Client: Which surface of the target does the binder cover?

Consultant: The target is a winged helix-turn-helix domain-containing protein from Photobacterium angustum. The binder, a nanobody, covers parts of its helices, an early strand and nearby loops. Every structure and outcome here is a computed prediction, not a measurement.

Client: These are the sequences, numbered sequentially rather than by an antibody scheme.

Target: MLNNYRIKNVTFCSNRAVLSNGEQQQELNFTEAKLLEILLSKVNETVLKETLKEFAWQHTVVTDSSLTKSIAKLRKALVFFFRG

Starting binder: QVQLVESGGGLVQAGGSLRLSCAASGYTDSIVFIGWYRQAPGKERELVAGINDVMDKIYYADSVKGRFTISRDNAKNTVYLQMNSLKPEDTAVYYCAARSIFNLPKFYWGQGTQVTVSS

Folding the sequences together gives this model.
């Protein structure tokens, strides 16, 4: 796992839970940051829903709906940087 | 949206070569992974080769190392799979797959191109 991930001109700092393009930044909550971290570290793999839940909620049992909501929030933050 | 169109499949003798192409269109600036999967009859789809733009790494399955080469022409938004020293075991439908930052964790898939290697 890396501390910083690069997505084109956007940097994700997993420790600080921050997305930045050098001019603007977005803070992610803990769950969103953990989800992004594992998804970026495994972009060439299929990642099971149960693996996502375990990593992001630290072994707390959560529903598929909770996962879906968190992915949707994460997507909105990413869209801020990549769409006009 | 990203669209993927494969080409270059066909029938080839064992020991021969074939080059697959995958043309990407749409919002290609969002792609963080692009590569090739294959699926032989009765088997699960497996990753063959891929370009990971997040980690700046190229991946190859052990079964194809030294024989297959993935490359990319960014000006054409096209990814190639050069397949040399082909074996009957390489017979499969080959799919181009891409992962966009906007569609995580899902993949975009092409329709696939058949590669058949005769003995």
């Amino acid at each position: 796992m890396l501390n910083n991930y690069r997505i084109k001109n956007v940097t994700f700092c997993s420790n600080r839970a921050v997305l930045s393009n050098g001019e603007q930044q977005q803070e992610l909550n803990f769950t969103e940051a953990k989800l992004l971290e594992i998804l970026l570290s495994k972009v060439n793999e299929t990642v099971l829903k149960e693996t996502l839940k375990e990593f992001a909620w630290q072994h707390t049992v959560v529903t598929d709906s909770s996962l879906t909501k968190s992915i949707a929030k994460l997507r909105k933050a990413l869209v801020f940087f990549f769409r006009g | 949206q990203v669209q993927l169109v494969e080409s270059g499949g066909g029938l080839v003798q064992a020991g021969g070569s074939l080059r697959l192409s995958c043309a990407a269109s749409g919002y290609t600036d969002s792609i963080v992974f692009i590569g090739w999967y294959r699926q032989a009859p009765g088997k699960e789809r497996e990753l063959v080769a891929g370009i990971n733009d997040v980690m700046d790494k190229i991946y190859y399955a052990d079964s194809v190392k030294g024989r297959f080469t993935i490359s990319r022409d960014n000006a054409k938004n096209t990814v190639y799979l050069q397949m040399n020293s082909l074996k009957p075991e390489d017979t499969a439908v080959y799919y181009c797959a891409a992962r966009s930052i906007f569609n995580l964790p899902k993949f975009y898939w092409g329709q696939g191109t058949q590669v058949t290697v005769s003995s």

The first round is Y27M/F102Y/P105K. In the binder, Y27 hydrogen-bonds to the backbone of target F82, F102 lies against target L78, V79 and F82, and P105 grazes target L39. What happens?

Consultant: Predicted affinity is about unchanged, so the start remains the working design. M27 gives up the hydrogen bond, Y102 makes one to that same backbone, and K105 reaches target L52 and I71. Gains and losses may cancel.

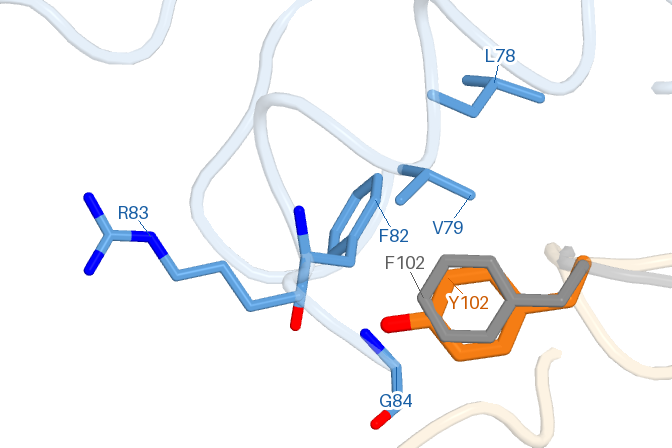
F102Y beside target L78, V79 and F82, with the old side chain gray, the new one orange and target residues blue. Each close-up shows one of several predicted models, with close polar atoms joined by dashes; the text counts only contacts that most of the models share.

Client: And R99K? This CDR3 arginine hydrogen-bonds to the backbone of target K42, V43 and E45.

Consultant: It is predicted to stabilize the complex and joins the working design. Lysine keeps those bonds, and binder P105 settles against target L39. Perhaps its compact charged tip fits the loop's carbonyls more easily.

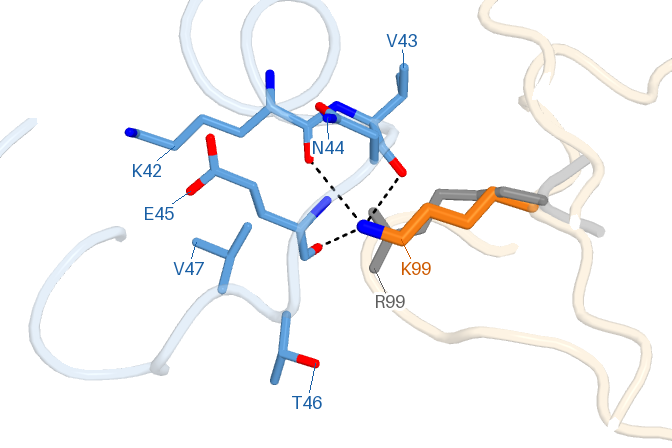
R99K at the target loop around K42, V43 and E45.

Client: What about K99V, replacing the lysine that now holds that loop?

Consultant: Affinity is expected to fall sharply, so lysine stays. No reliable bound arrangement emerges. Valine's side chain is short and cannot donate hydrogen bonds, which probably removes an anchor that both arginine and lysine supply.

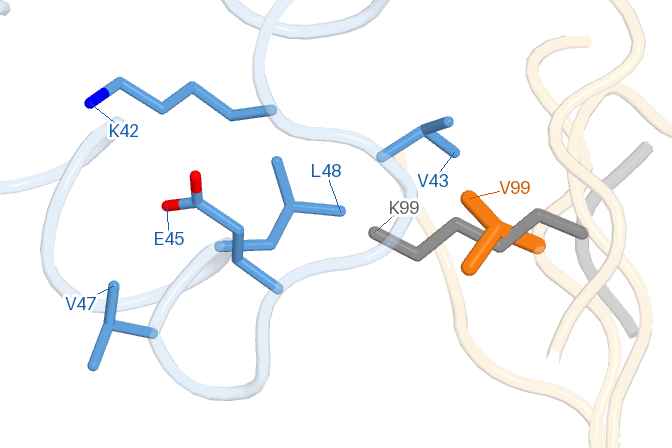
K99V near target K42, V43 and E45.

Client: Next is F102L. The ring rests on target V79 and F82, while its backbone hydrogen-bonds to target R75.

Consultant: This is expected to enhance affinity and is carried forward. Leucine keeps these contacts and adds target L78, so a branched chain may nest better against this hydrophobic helix face. Elsewhere, binder D53 gains a salt bridge with target K8.

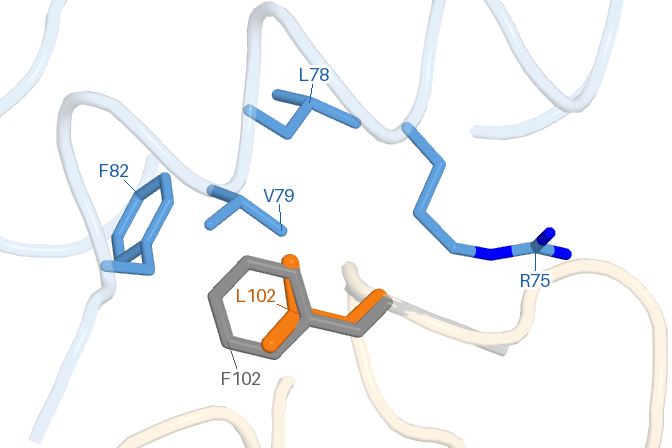
F102L against target R75, L78, V79 and F82.

Client: How does M55Y/N103Y/F107Y fare? M55 contacts target L2 and Y5, N103 brushes target R75, and F107 leans on target E45.

Consultant: Predicted stability hardly moves, and the edits are left behind. Y55 adds target S41 and Y103 lies against R75, but Y107 only skims the loop, and binder Y37 and K99 each lose a hydrogen bond there. The new packing may merely offset those losses.

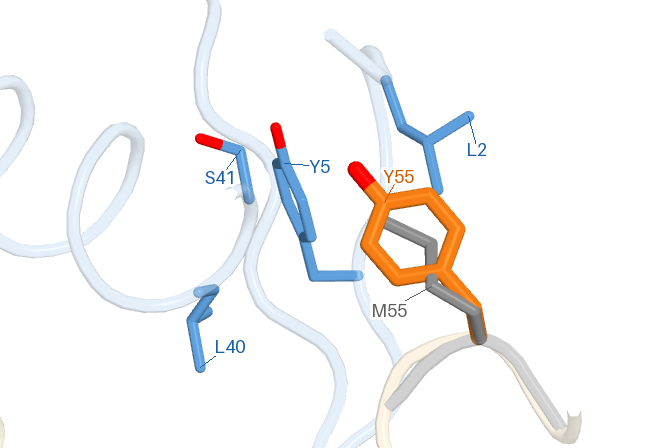
M55Y among target L2, Y5, L40 and S41.

Client: Then Y27W, in CDR1? The tyrosine bonds to the backbone of target F82 and touches target R83 and G84.

Consultant: The edit is predicted to stabilize the complex, and it is kept. Yet tryptophan makes no lasting target contact. Binder S30 and V32 gain contacts with target K8 and V43 respectively, while others vanish, including the D53 salt bridge. CDR1 may be repositioned, but the contacts don't explain the gain.

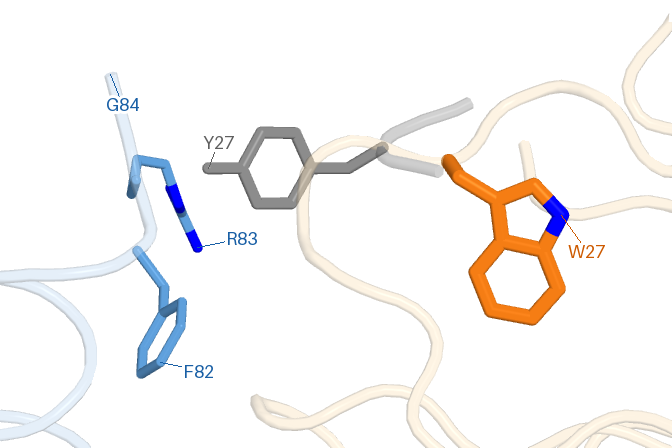
Y27W near target F82, R83 and G84.

Client: Now V32I/I34M/F107R. V32 touches target I7 and V43, I34 has no persistent target contact, and F107 sits against target E45.

Consultant: Together they are expected to enhance affinity, and all enter the working design. R107 hydrogen-bonds to target T46 and the E45 backbone, I32 makes only light contact, and M34 stays off the target. Binder I31 and D53 regain their links to target K8. Arginine plausibly suits the polar loop, but no edit can be credited individually.

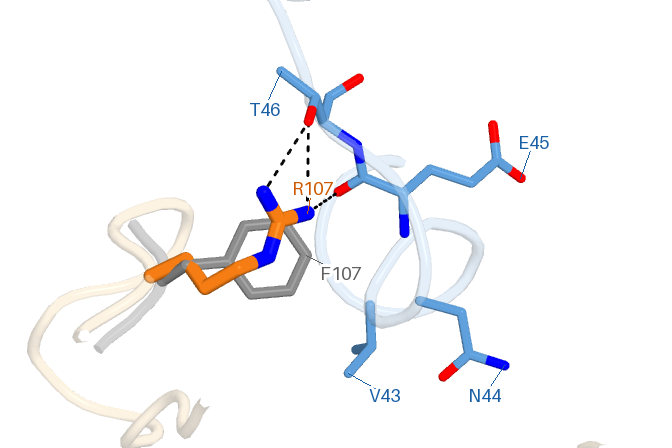
F107R beside target V43, N44, E45 and T46.

Client: What does F33D do? The phenylalanine covers target V43 and N44.

Consultant: It is predicted to destabilize the complex severely, so F33 remains. Aspartate only grazes N44, and binder M55 loses its backbone pairing with target R6. A small charged group is probably a poor cover for the nonpolar V43.

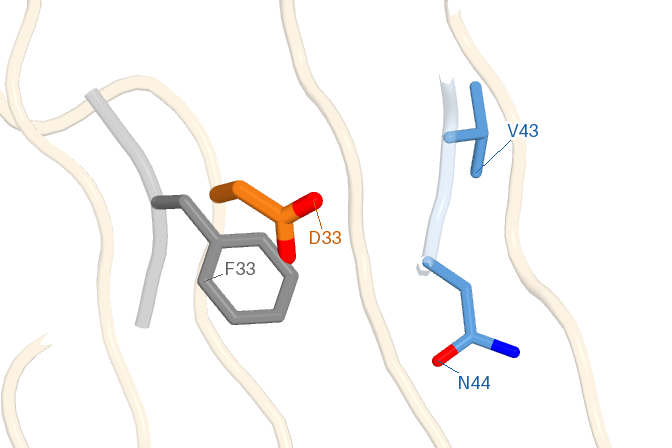
F33D next to target V43 and N44.

Client: And Y59F, where the tyrosine just brushes target N44?

Consultant: No real change in affinity is expected, and the working design stands. Phenylalanine brushes N44 too, suggesting the hydroxyl contributes little.

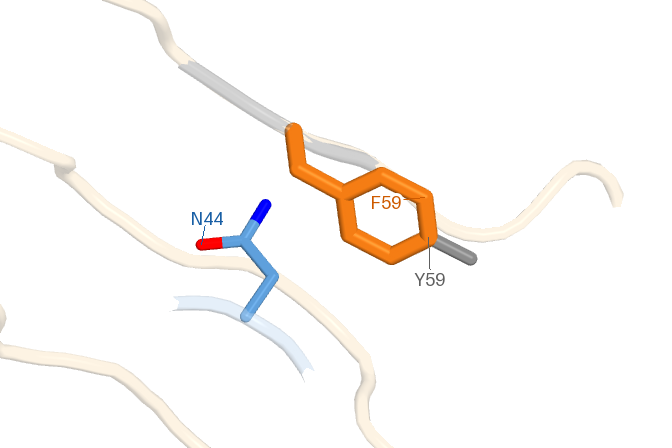
Y59F near target N44.

Client: D29R reverses a charge lightly touching target F82 and G84. What follows?

Consultant: Predicted affinity drops, so aspartate is retained. Arginine sits loosely near target K8, R83 and G84, while binder D53 loses its salt bridge and M55 its backbone bond. Positive charge beside K8 and R83 may unsettle this side of the interface.

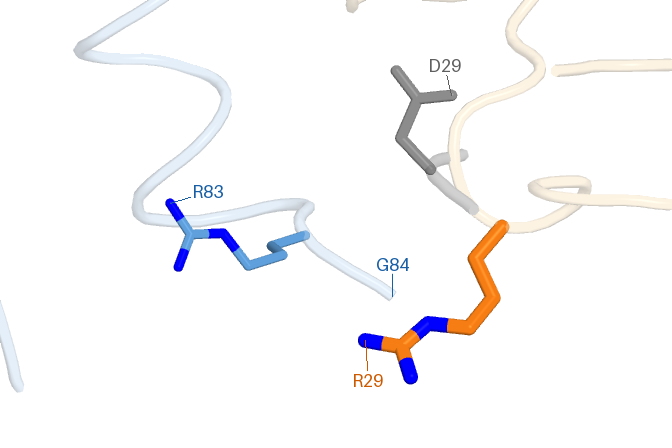
D29R near target R83 and G84, with the old binder laid onto the new pose.

Client: How about N52S? The asparagine rests against target V43.

Consultant: The complex is predicted to be about as stable, and the edit is not adopted. Serine scarcely reaches V43, but binder I32 and V54 close in on it, perhaps compensating.

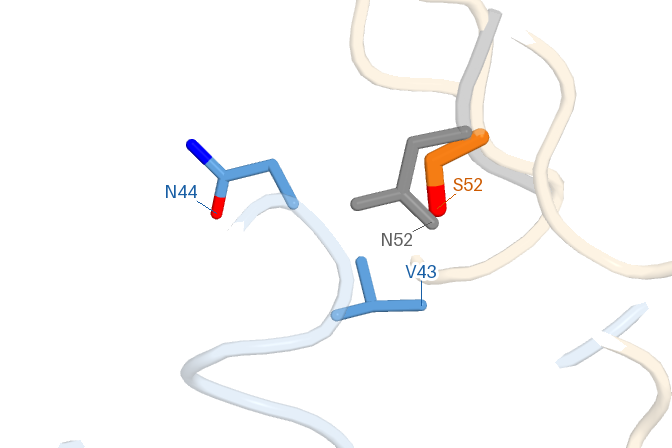
N52S beside target V43 and N44.

Client: Next, L102P. Leucine contacts target R75, L78 and V79, with a backbone hydrogen bond to R75.

Consultant: That is expected to reduce affinity, so leucine stays. Proline keeps the same partners, leaving the loss unexplained by contacts. Its constrained backbone might strain CDR3.

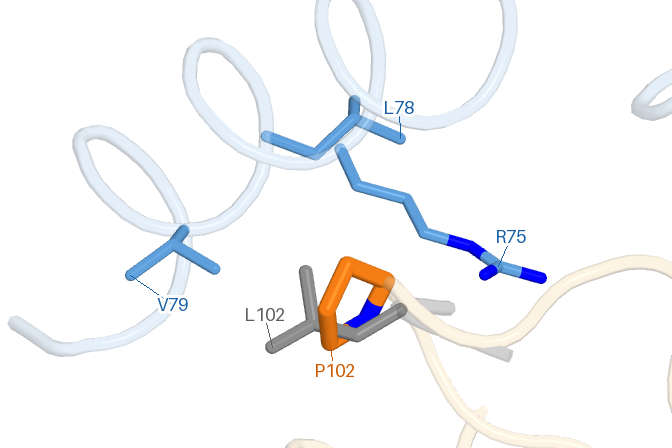
L102P against target R75, L78 and V79.

Client: And P105F, where proline lies against target L39 and V47?

Consultant: This is predicted to destabilize the complex and is dropped. Phenylalanine keeps L39 and reaches target L52 and I71, but leaves V47. Binder K99 loses its bond to target E45, and R107 its bond to target T46. The ring may shift CDR3 along the loop.

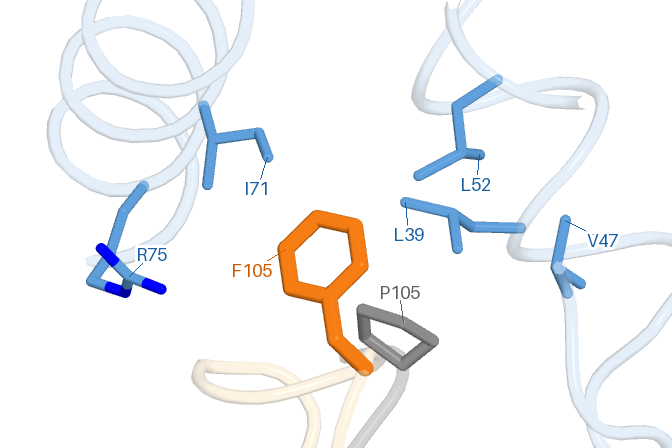
P105F among target L39, V47, L52, I71 and R75.

Client: D56S replaces an aspartate that forms a salt bridge with target R6. Does that matter?

Consultant: Expected affinity stays about level, and the working design keeps D56. Serine has no stable contact, so the bridge seems dispensable, possibly because water competes for those charges.

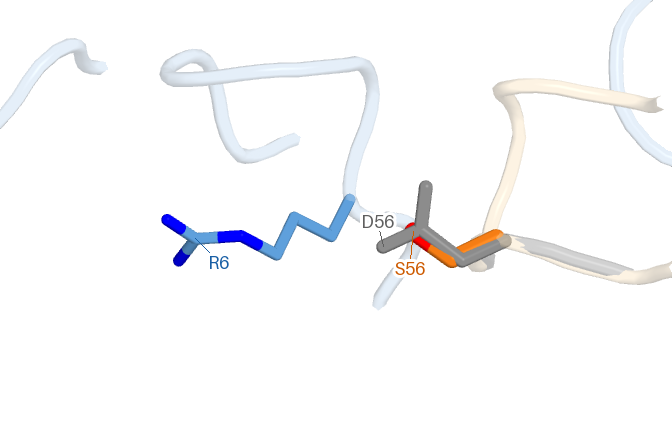
D56S near target R6.

Client: What of F33S/D53Y/I101D? F33 covers target V43 and N44, D53 pairs with target K8, and I101 contacts target L78 and F82.

Consultant: A large loss of affinity is expected, and none is kept. The binder finds no dependable placement. Stripping the ring, removing a salt bridge and putting charge against a hydrophobic patch could each hurt, but their shares cannot be separated.

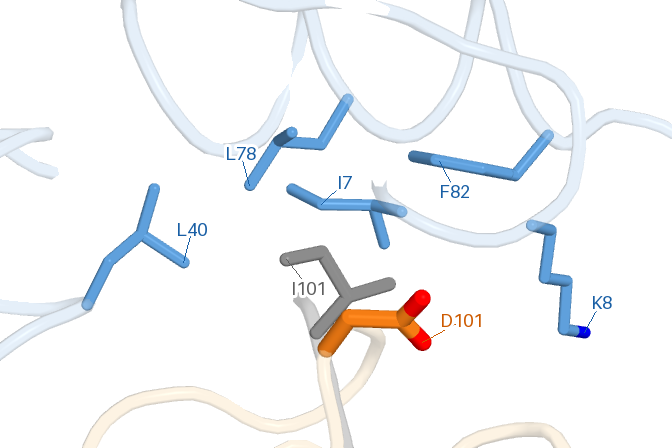
I101D amid target I7, K8, L40, L78 and F82.

Client: Then M55L? Methionine lies along target L2, Y5 and R6, and bonds backbone to backbone with R6.

Consultant: The complex is predicted to be destabilized, so methionine stays. Leucine only grazes L2, and binder I31, D53 and V54 lose contacts with target K8 or I7. Its shorter reach may loosen the hold on this strand. The longer tyrosine kept L2 and Y5, though alongside other edits.

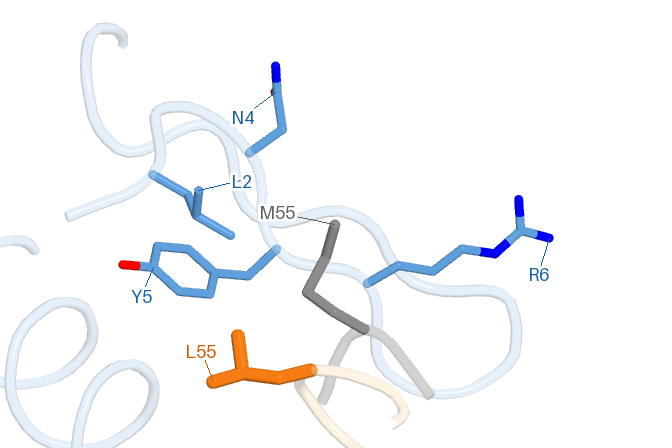
M55L near target L2, N4, Y5 and R6.

Client: And I32L? Isoleucine lightly touches target I7, K8 and V43.

Consultant: It is expected to reduce affinity and is not taken up. Leucine sits more firmly on I7 and V43, but binder I31 loses its bond to target K8, and V54 loses target I7. Its different branching may displace these neighbors.

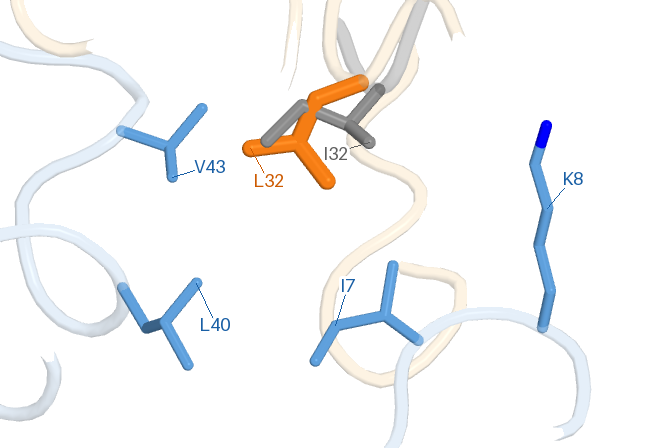
I32L among target I7, K8, L40 and V43.

Client: Which design is best overall?

Consultant: The one carrying Y27W/V32I/I34M/R99K/F102L/F107R. It is predicted to bind far better than the start, with a confidently modelled interface.

Final binder: QVQLVESGGGLVQAGGSLRLSCAASGWTDSIIFMGWYRQAPGKERELVAGINDVMDKIYYADSVKGRFTISRDNAKNTVYLQMNSLKPEDTAVYYCAAKSILNLPKRYWGQGTQVTVSS

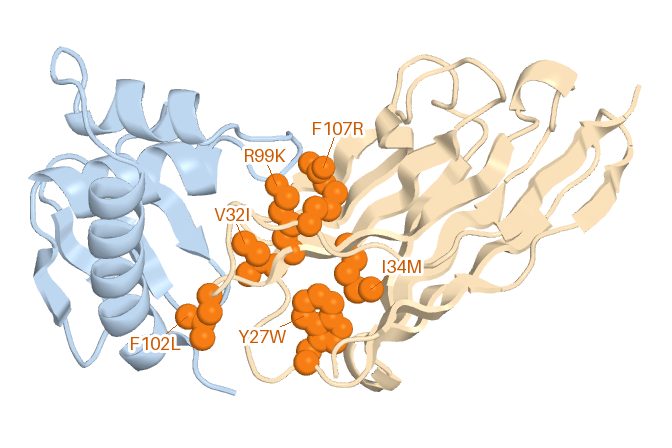
The final complex, with the target pale blue, the binder pale orange and side chains that differ from the start as orange spheres.

Client: So what does this target want from a binder?

Consultant: At the target loop around V43, the predictions favor a long hydrogen-bond donor at binder position 99, lysine over arginine, and a nonpolar cover such as F33. Binder R107 adds polar contacts there, though its benefit is not isolated. Against the target helices, they favor aliphatic I101 and L102 for the patch around L78, and the compact P105 beside L104 for target L39. Along target residues L2 to K8, they favor binder M55, with I31, D53 and V54 holding their contacts. Tryptophan is preferred at binder position 27, for unclear reasons, while positions 52, 56 and 59 tolerate the small changes tried.

In the binder, the predictions argue against valine at 99, aspartate at 33, arginine at 29, proline at 102, phenylalanine at 105, and leucine at 32 or 55. Extra contact from one side chain is not favored when it costs its neighbors their hold.